Nanobody mutations against ribosomal protein bL17

The target is the bacterial large ribosomal subunit protein bL17: MPTPRRAPRFGGSAAHQRLLLANMAASLFAAEGIVTTEAKAKALRPVAEKLITKAKKAHGSEDGSARRVHLMRQIQGYLGDSEMTAKLVKEVAPRYAQRNGGYIRILKLGTRQGDAAPMARIELV

The starting binder is a nanobody (VHH): EVQLVESGGGLVQPGRSLTLSCAASGFTVSDYWVGWYRQAPGKQRELVALIYGGQTLYADSVKGRFTISRDNAKNSIYLQMNSLRPEDTALYYCAKERPDPNRPGIITLGYWGQGTQVTVSS

Modelled complex:
Amino acid sequence: MPTPRRAPRFGGSAAHQRLLLANMAASLFAAEGIVTTEAKAKALRPVAEKLITKAKKAHGSEDGSARRVHLMRQIQGYLGDSEMTAKLVKEVAPRYAQRNGGYIRILKLGTRQGDAAPMARIELV
Amino acid sequence: EVQLVESGGGLVQPGRSLTLSCAASGFTVSDYWVGWYRQAPGKQRELVALIYGGQTLYADSVKGRFTISRDNAKNSIYLQMNSLRPEDTALYYCAKERPDPNRPGIITLGYWGQGTQVTVSS
């Protein structure tokens, strides 16, 4: 049976990557569009879409309800930023009340100097 | 106060060329990512091109046809648009980044002008 012995373990690297994605999601929701590497933009899109979906459910829940508190805690637990959690639920999510998915688009922008990394803009639709 | 004033738009036939200009004041254009975005009627805005130092970035839809440039002496930014197509019809805005020193490597555009209209039609 194969075992995952040759792949690097993702302990610190996996935790670093999660923190990076959480910080980028906060930047995306604050500015509604950012430019970064294409690899980071593609990694961020599913994270940001899941957060928007969860925020829509929180927005549709009654104030003070156990469901709303639970959903807000899940978003806060990912973002680590209570102000951004509130903005996502109160300002961003309502825009997508009539849409299921497709909240995020990625636009390619060519390469940057130095490392020739492919660049992209990721933005809210 | 940051000000960006776009000019040079107009009505042109497909396949023709047009140069847009952006006069900047309140900041030095060479110190920031600056560029162009556009918004077609009924659509969301689209980033077109960015420049900083010797680096340029282009959307795939315009690569090879559009060239962004900068004149530091005039504190101005230009967009040379060649081989124009009807889908290039839009209001074109000049833009300046709002840097966040806590998030290096992420470019966030925070200022723009009033825009200049480009219409490409037969």

The site spans target strand residues, including Ile34, Val35, Leu109, Arg112 and Met119, along with helix residues Met24 and Ser27 and loop residue Gln113. The binder's CDR3 loop meets the helix and the Val35 strand, its CDR2 lies mainly along the stretch from Leu109 to Gln113, and its framework reaches target Arg105, Leu109, Arg121 and Val125. Numbering is sequential along each chain and follows no antibody scheme.

All structures and outcomes here come from computation, and none was measured in an experiment. Each design adds one mutation to the template, the best binder so far, and is compared with it.

Q: What does G105F do in the binder's CDR3?

A: The modelled interface is about as good as before, and the template stays. Gly105 only grazes target Val35 and Thr36, whereas Phe105 rests against target Met24 and Lys40. There appears to be room for a ring, but its contacts bring no net benefit.

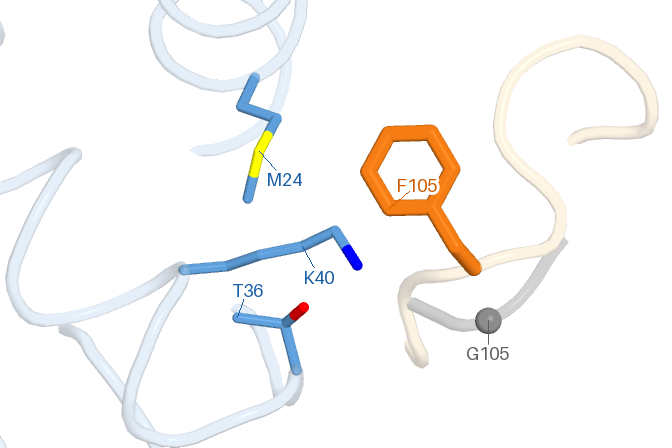
G105F beside target Met24, Thr36 and Lys40, with the old side chain in gray, the new one in orange and target residues in blue. Only one of the repeated predictions is pictured each time, with dashes for its possible hydrogen bonds; the text follows the consensus of the predictions, so the two can differ.

Q: How does I107V, also in CDR3, fare?

A: It is a large predicted loss. Binder Ile107 packs against target Val35, and their backbones share a hydrogen bond. With valine, one carbon smaller, the binder cannot be placed reliably. The missing carbon may help seat this backbone pairing, though there is no dependable structure to check.

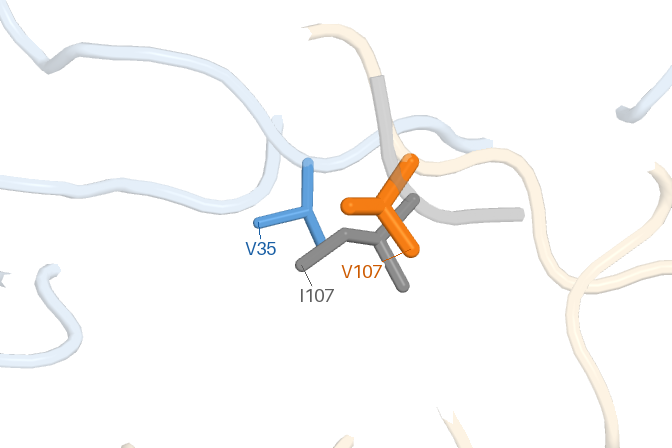
I107V shown with target Val35.

Q: What follows from Q55S in CDR2?

A: The modelled interface improves, and this design becomes the template. Binder Gln55 packs against target Gln113 and hydrogen-bonds to its backbone. Ser55 gives up the packing but keeps the bond. A shorter, less flexible side chain may make that bond at a lower cost in lost motion.

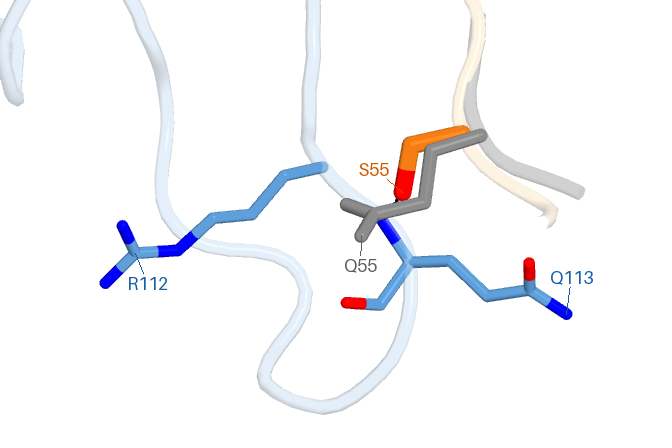
Q55S beside target Arg112 and Gln113.

Q: And G54D, one residue earlier?

A: This design is less likely to bind, by the model, so Gly54 stays. Both glycine and aspartate make only marginal contact with target Gln113, which leaves the result unexplained. One possibility is that the binder's loop needs a backbone shape that glycine adopts more easily.

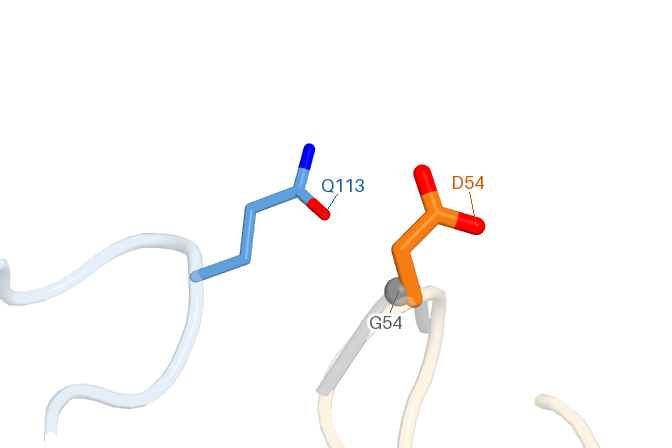
G54D near target Gln113, with the old binder laid onto the new pose.

Q: What is the effect of R103N in CDR3?

A: It gives a predicted gain, and Asn103 joins Ser55 in the template. Binder Arg103 hydrogen-bonds to target Ser27 and the backbone of target Asn23. Asn103 keeps both bonds, adds one to the backbone of target Met24, and packs against Asn23 and Met24. Binder Asp100 also gains a bond to Ser27. The compact amide seems to fit against this helix more closely than the long, charged arginine.

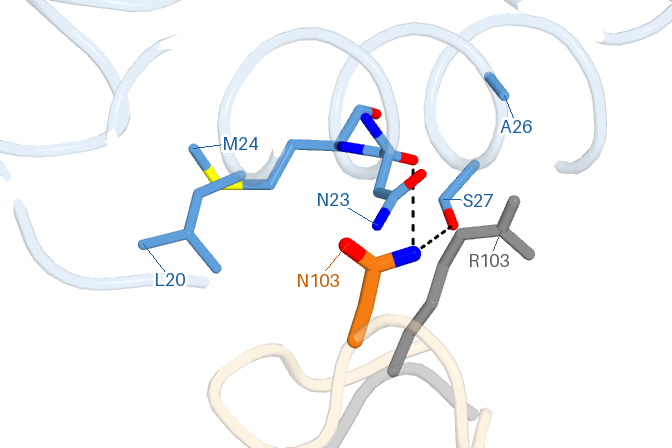
R103N with target Leu20, Asn23, Met24, Ala26 and Ser27.

Q: What happens with Y58T in CDR2?

A: The prediction hardly moves, and the template keeps Tyr58. Either residue pairs its backbone with that of target Leu109, although the mutation costs binder Leu50 its packing against target Val35. A contact made through the main chain plausibly depends little on which of these side chains is present.

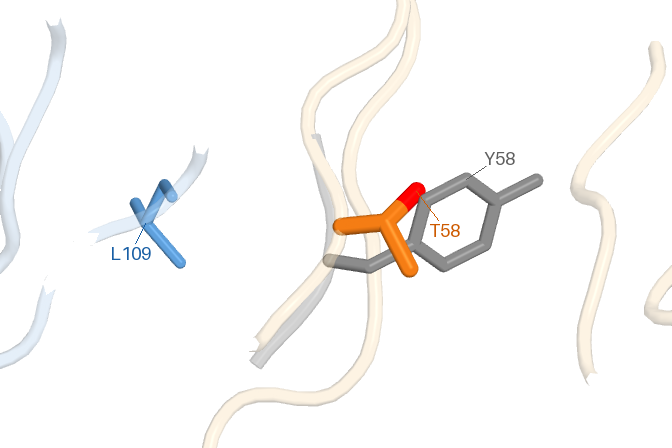
Y58T next to target Leu109.

Q: How does L57I in CDR2 compare with the template?

A: The modelled interface deteriorates sharply. Binder Leu57 lies against target Leu109, Thr111 and Met119, while Ile57 loses Thr111 and the binder shifts. Hydrogen bonds from binder Gly54 to target Gln113 and from binder Tyr58 to target Leu109 disappear, as does the packing of binder Leu47 against target Arg121. Isoleucine branches nearer the backbone than leucine, so shape probably matters here beyond size and hydrophobicity.

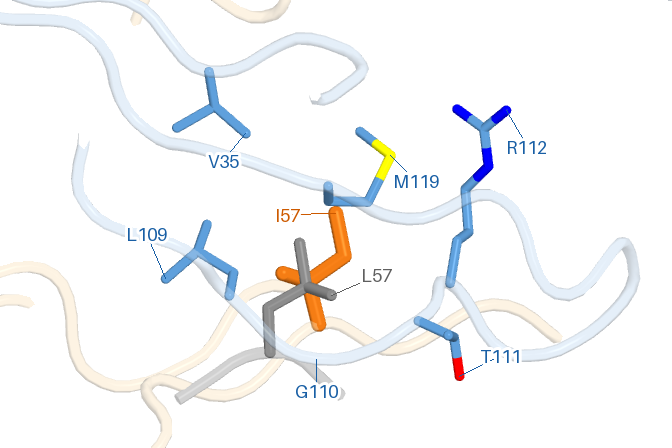
L57I among target Val35, Leu109, Gly110, Thr111, Arg112 and Met119.

Q: What does N103W do in CDR3?

A: The design is about as likely to bind, by the model, and Asn103 stays. Trp103 trades the asparagine's contacts with target Met24 and Ser27 for packing against target His16, Leu19 and Leu20, while still touching and hydrogen-bonding to target Asn23. Binder Gly105 gains a backbone bond to target Thr36, and binder Asp100 loses its bond to Ser27. The broader packing may roughly offset the lost polar contacts.

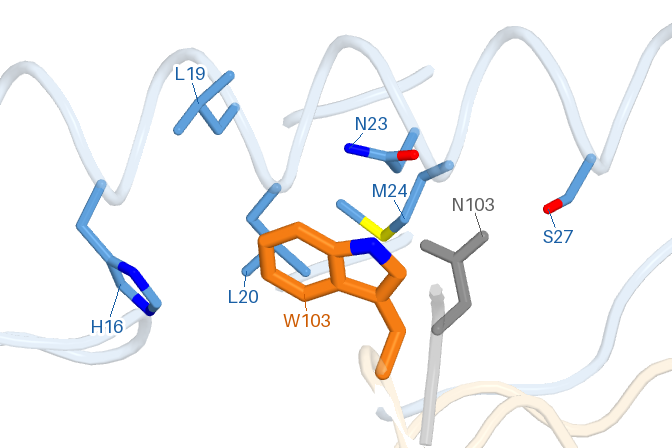
N103W with target His16, Leu19, Leu20, Asn23, Met24 and Ser27.

Q: What comes of S55V in CDR2?

A: A large predicted loss follows. In the template, Ser55 packs against target Arg112 and bonds to the backbone of target Gln113. Val55 holds no lasting contact, and the backbone bonds from binder Gly54 and Tyr58 to the target also go. Valine has no hydroxyl to offer, and losing that anchor may loosen the surrounding loop.

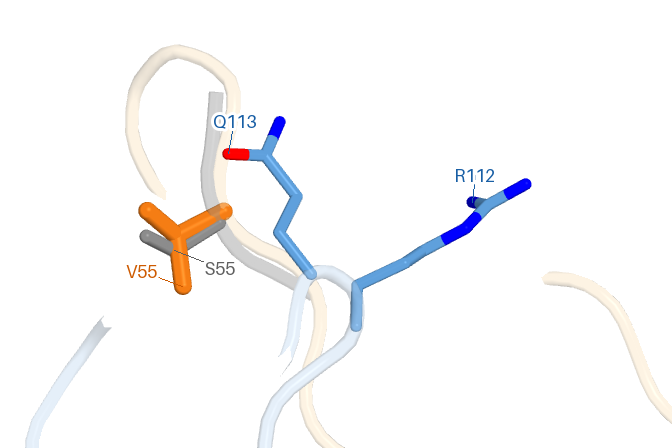
S55V beside target Arg112 and Gln113.

Q: What about S55Y?

A: The modelled interface deteriorates. Binder Tyr55 merely brushes target Gln113, without the serine's hydrogen bond or its contact with target Arg112. Binder Leu50 loses its packing against target Val35, and binder Tyr58 its bond to target Leu109. Tyrosine has a hydroxyl, but probably holds it too far out to serve the same purpose.

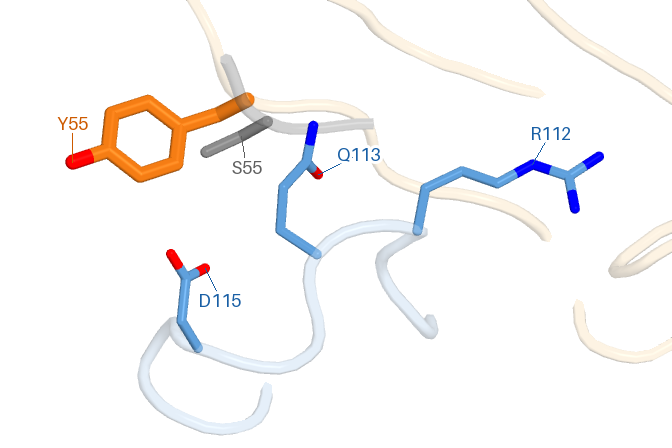
S55Y with target Arg112, Gln113 and Asp115.

Q: And S55T?

A: This design is more likely to bind, by the model, so the template now carries Thr55 and Asn103. Like serine, Thr55 packs against target Arg112 and bonds to the backbone of target Gln113, so the contacts alone do not explain the gain. Its added methyl may steady the hydroxyl. Since the similarly shaped valine fares so poorly, the hydroxyl is likely the key feature.

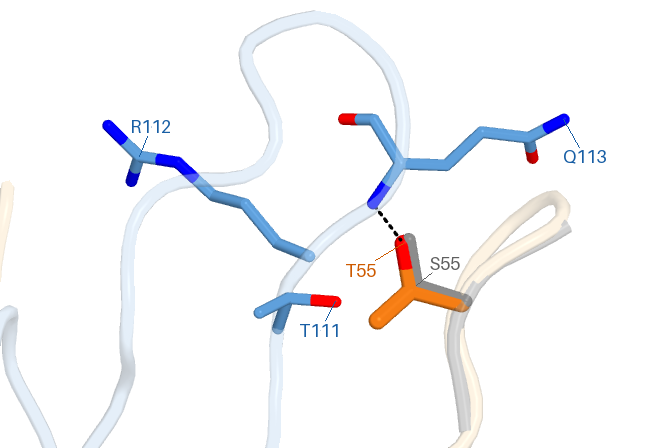
S55T with target Thr111, Arg112 and Gln113.

Q: What is the result of L57F in CDR2?

A: The design is far less likely to bind, by the model. Binder Leu57 now nestles against target Leu109, Gly110, Thr111 and Met119, and with phenylalanine no trustworthy arrangement of the complex emerges. A larger, flat ring may not fit the surface that leucine covers.

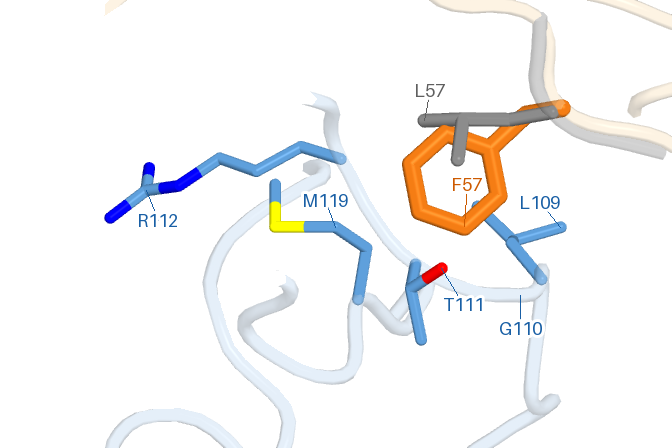
L57F laid onto the earlier design's pose, with target Leu109, Gly110, Thr111, Arg112 and Met119.

Q: How does D100N in CDR3 turn out?

A: There is no clear predicted gain or loss, and Asp100 stays. In this template the aspartate only skims target Ser27, and Asn100 makes no persistent contact. The charge at this peripheral binder position seems to matter little.

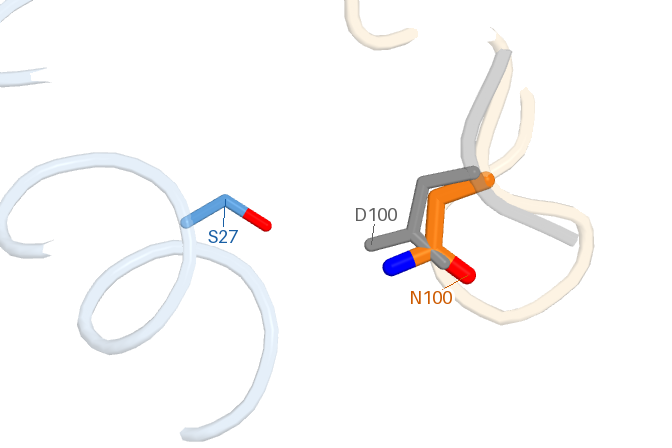
D100N near target Ser27.

Q: What does L50I do in CDR2?

A: It brings a predicted loss. Both Leu50 and Ile50 in the binder pack against target Val35, so the contacts show no cause. Moving the branch toward the backbone may make that packing less comfortable.

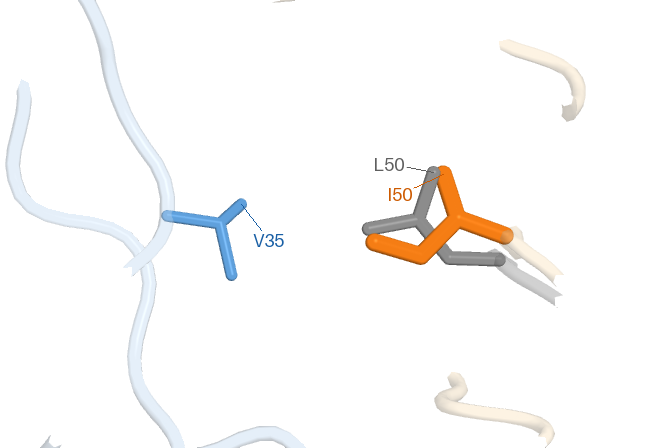
L50I next to target Val35.

Q: What happens with I107F in CDR3?

A: The modelled interface deteriorates greatly. Phe107 keeps the isoleucine's backbone bond and packing with target Val35 and also reaches target Arg112 and Met119, but the binder moves. Binder Tyr52 and Leu57 gain contacts with target Arg112 and Leu107, respectively. Meanwhile, binder Gln44 loses its hydrogen bonds to target Arg105 and Leu124, and binder Leu47 leaves target Leu109. The ring appears to win local contacts at the expense of the framework's fit.

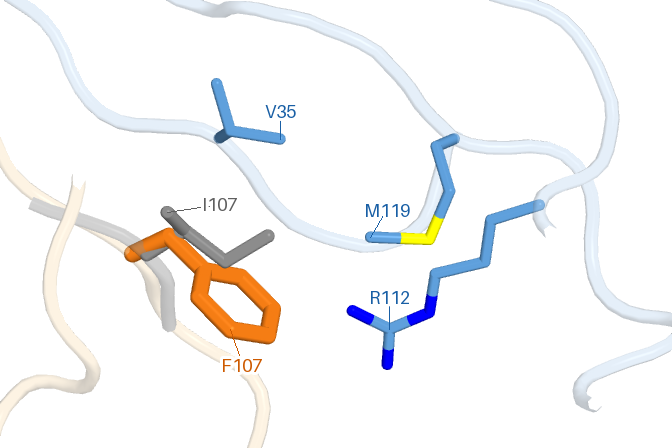
I107F with target Val35, Arg112 and Met119.

Q: How does the neighboring mutation I106T fare?

A: The modelled interface holds about level, and Ile106 stays. The binder's isoleucine packs against target Met24, Ile34 and Thr36, while threonine keeps only Ile34. Binder Asn103 picks up packing against Met24, which may compensate.

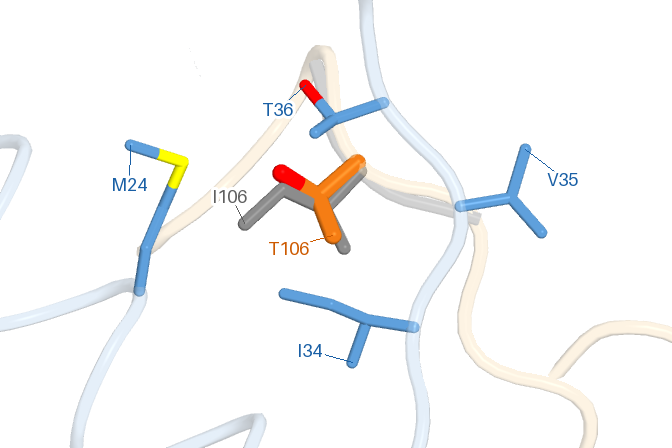
I106T with target Met24, Ile34, Val35 and Thr36.

Q: What follows from L57W in CDR2?

A: The predicted loss is large. Where binder Leu57 fits against target Leu109, Gly110, Thr111 and Met119, tryptophan leaves the binder's placement uncertain. Taken with the isoleucine and phenylalanine designs, this suggests that the surface suits both the size and the branching of leucine.

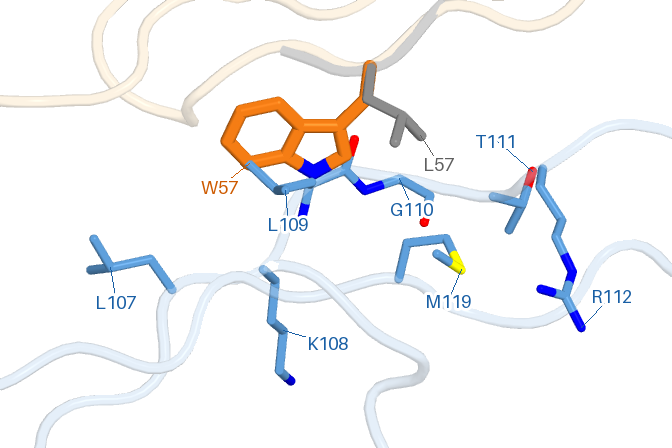
L57W laid onto the earlier design's pose, with target Leu107 through Arg112 and Met119.

The best design overall carries Q55T, reached by way of serine, and R103N. By the model, it is far more likely to bind than the starting nanobody, and its interface is predicted with confidence.

Its sequence is: EVQLVESGGGLVQPGRSLTLSCAASGFTVSDYWVGWYRQAPGKQRELVALIYGGTTLYADSVKGRFTISRDNAKNSIYLQMNSLRPEDTALYYCAKERPDPNNPGIITLGYWGQGTQVTVSS

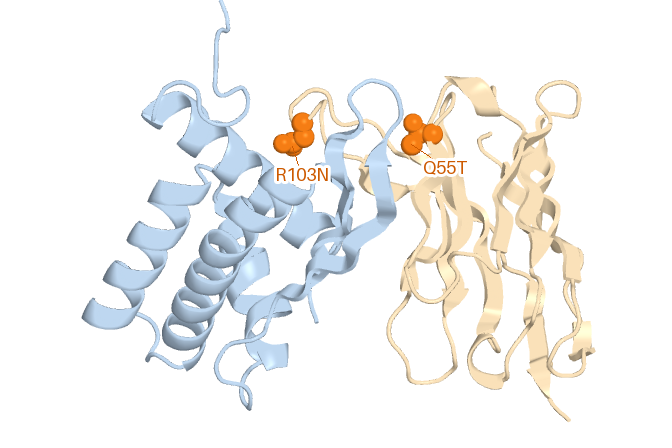
The final complex, with the target in pale blue, the binder in pale orange and the side chains changed by Q55T and R103N as orange spheres.

Against this target, the predictions favor a binder held by backbone pairing, from binder Ile107 to target Val35 and from binder Tyr58 to target Leu109, with closely fitted aliphatic side chains nearby. Binder Leu57 and Ile107 tolerate none of the replacements tried, and Leu50 and Gly54 are also worth keeping. In the framework, Gln44 bonds to target Arg105 and Leu124, and Leu47 packs against target Leu109 and Arg121, though neither binder position is tested by mutation.

At binder position 55, the predictions favor a short side chain with a hydroxyl for the backbone of target Gln113, threonine ahead of serine. At binder position 103, facing the target helix, asparagine is preferred to arginine, and tryptophan does about as well as asparagine through different contacts. Binder positions 58, 100, 105 and 106 each accept the one alternative tried. The mutations to avoid in the binder are aromatic rings at 55, 57 or 107, valine at 55 or 107, isoleucine at 50 or 57, and aspartate at 54. Even a conservative swap can bring a large predicted loss, and added contacts are no advantage when the rest of the modelled interface slips out of place.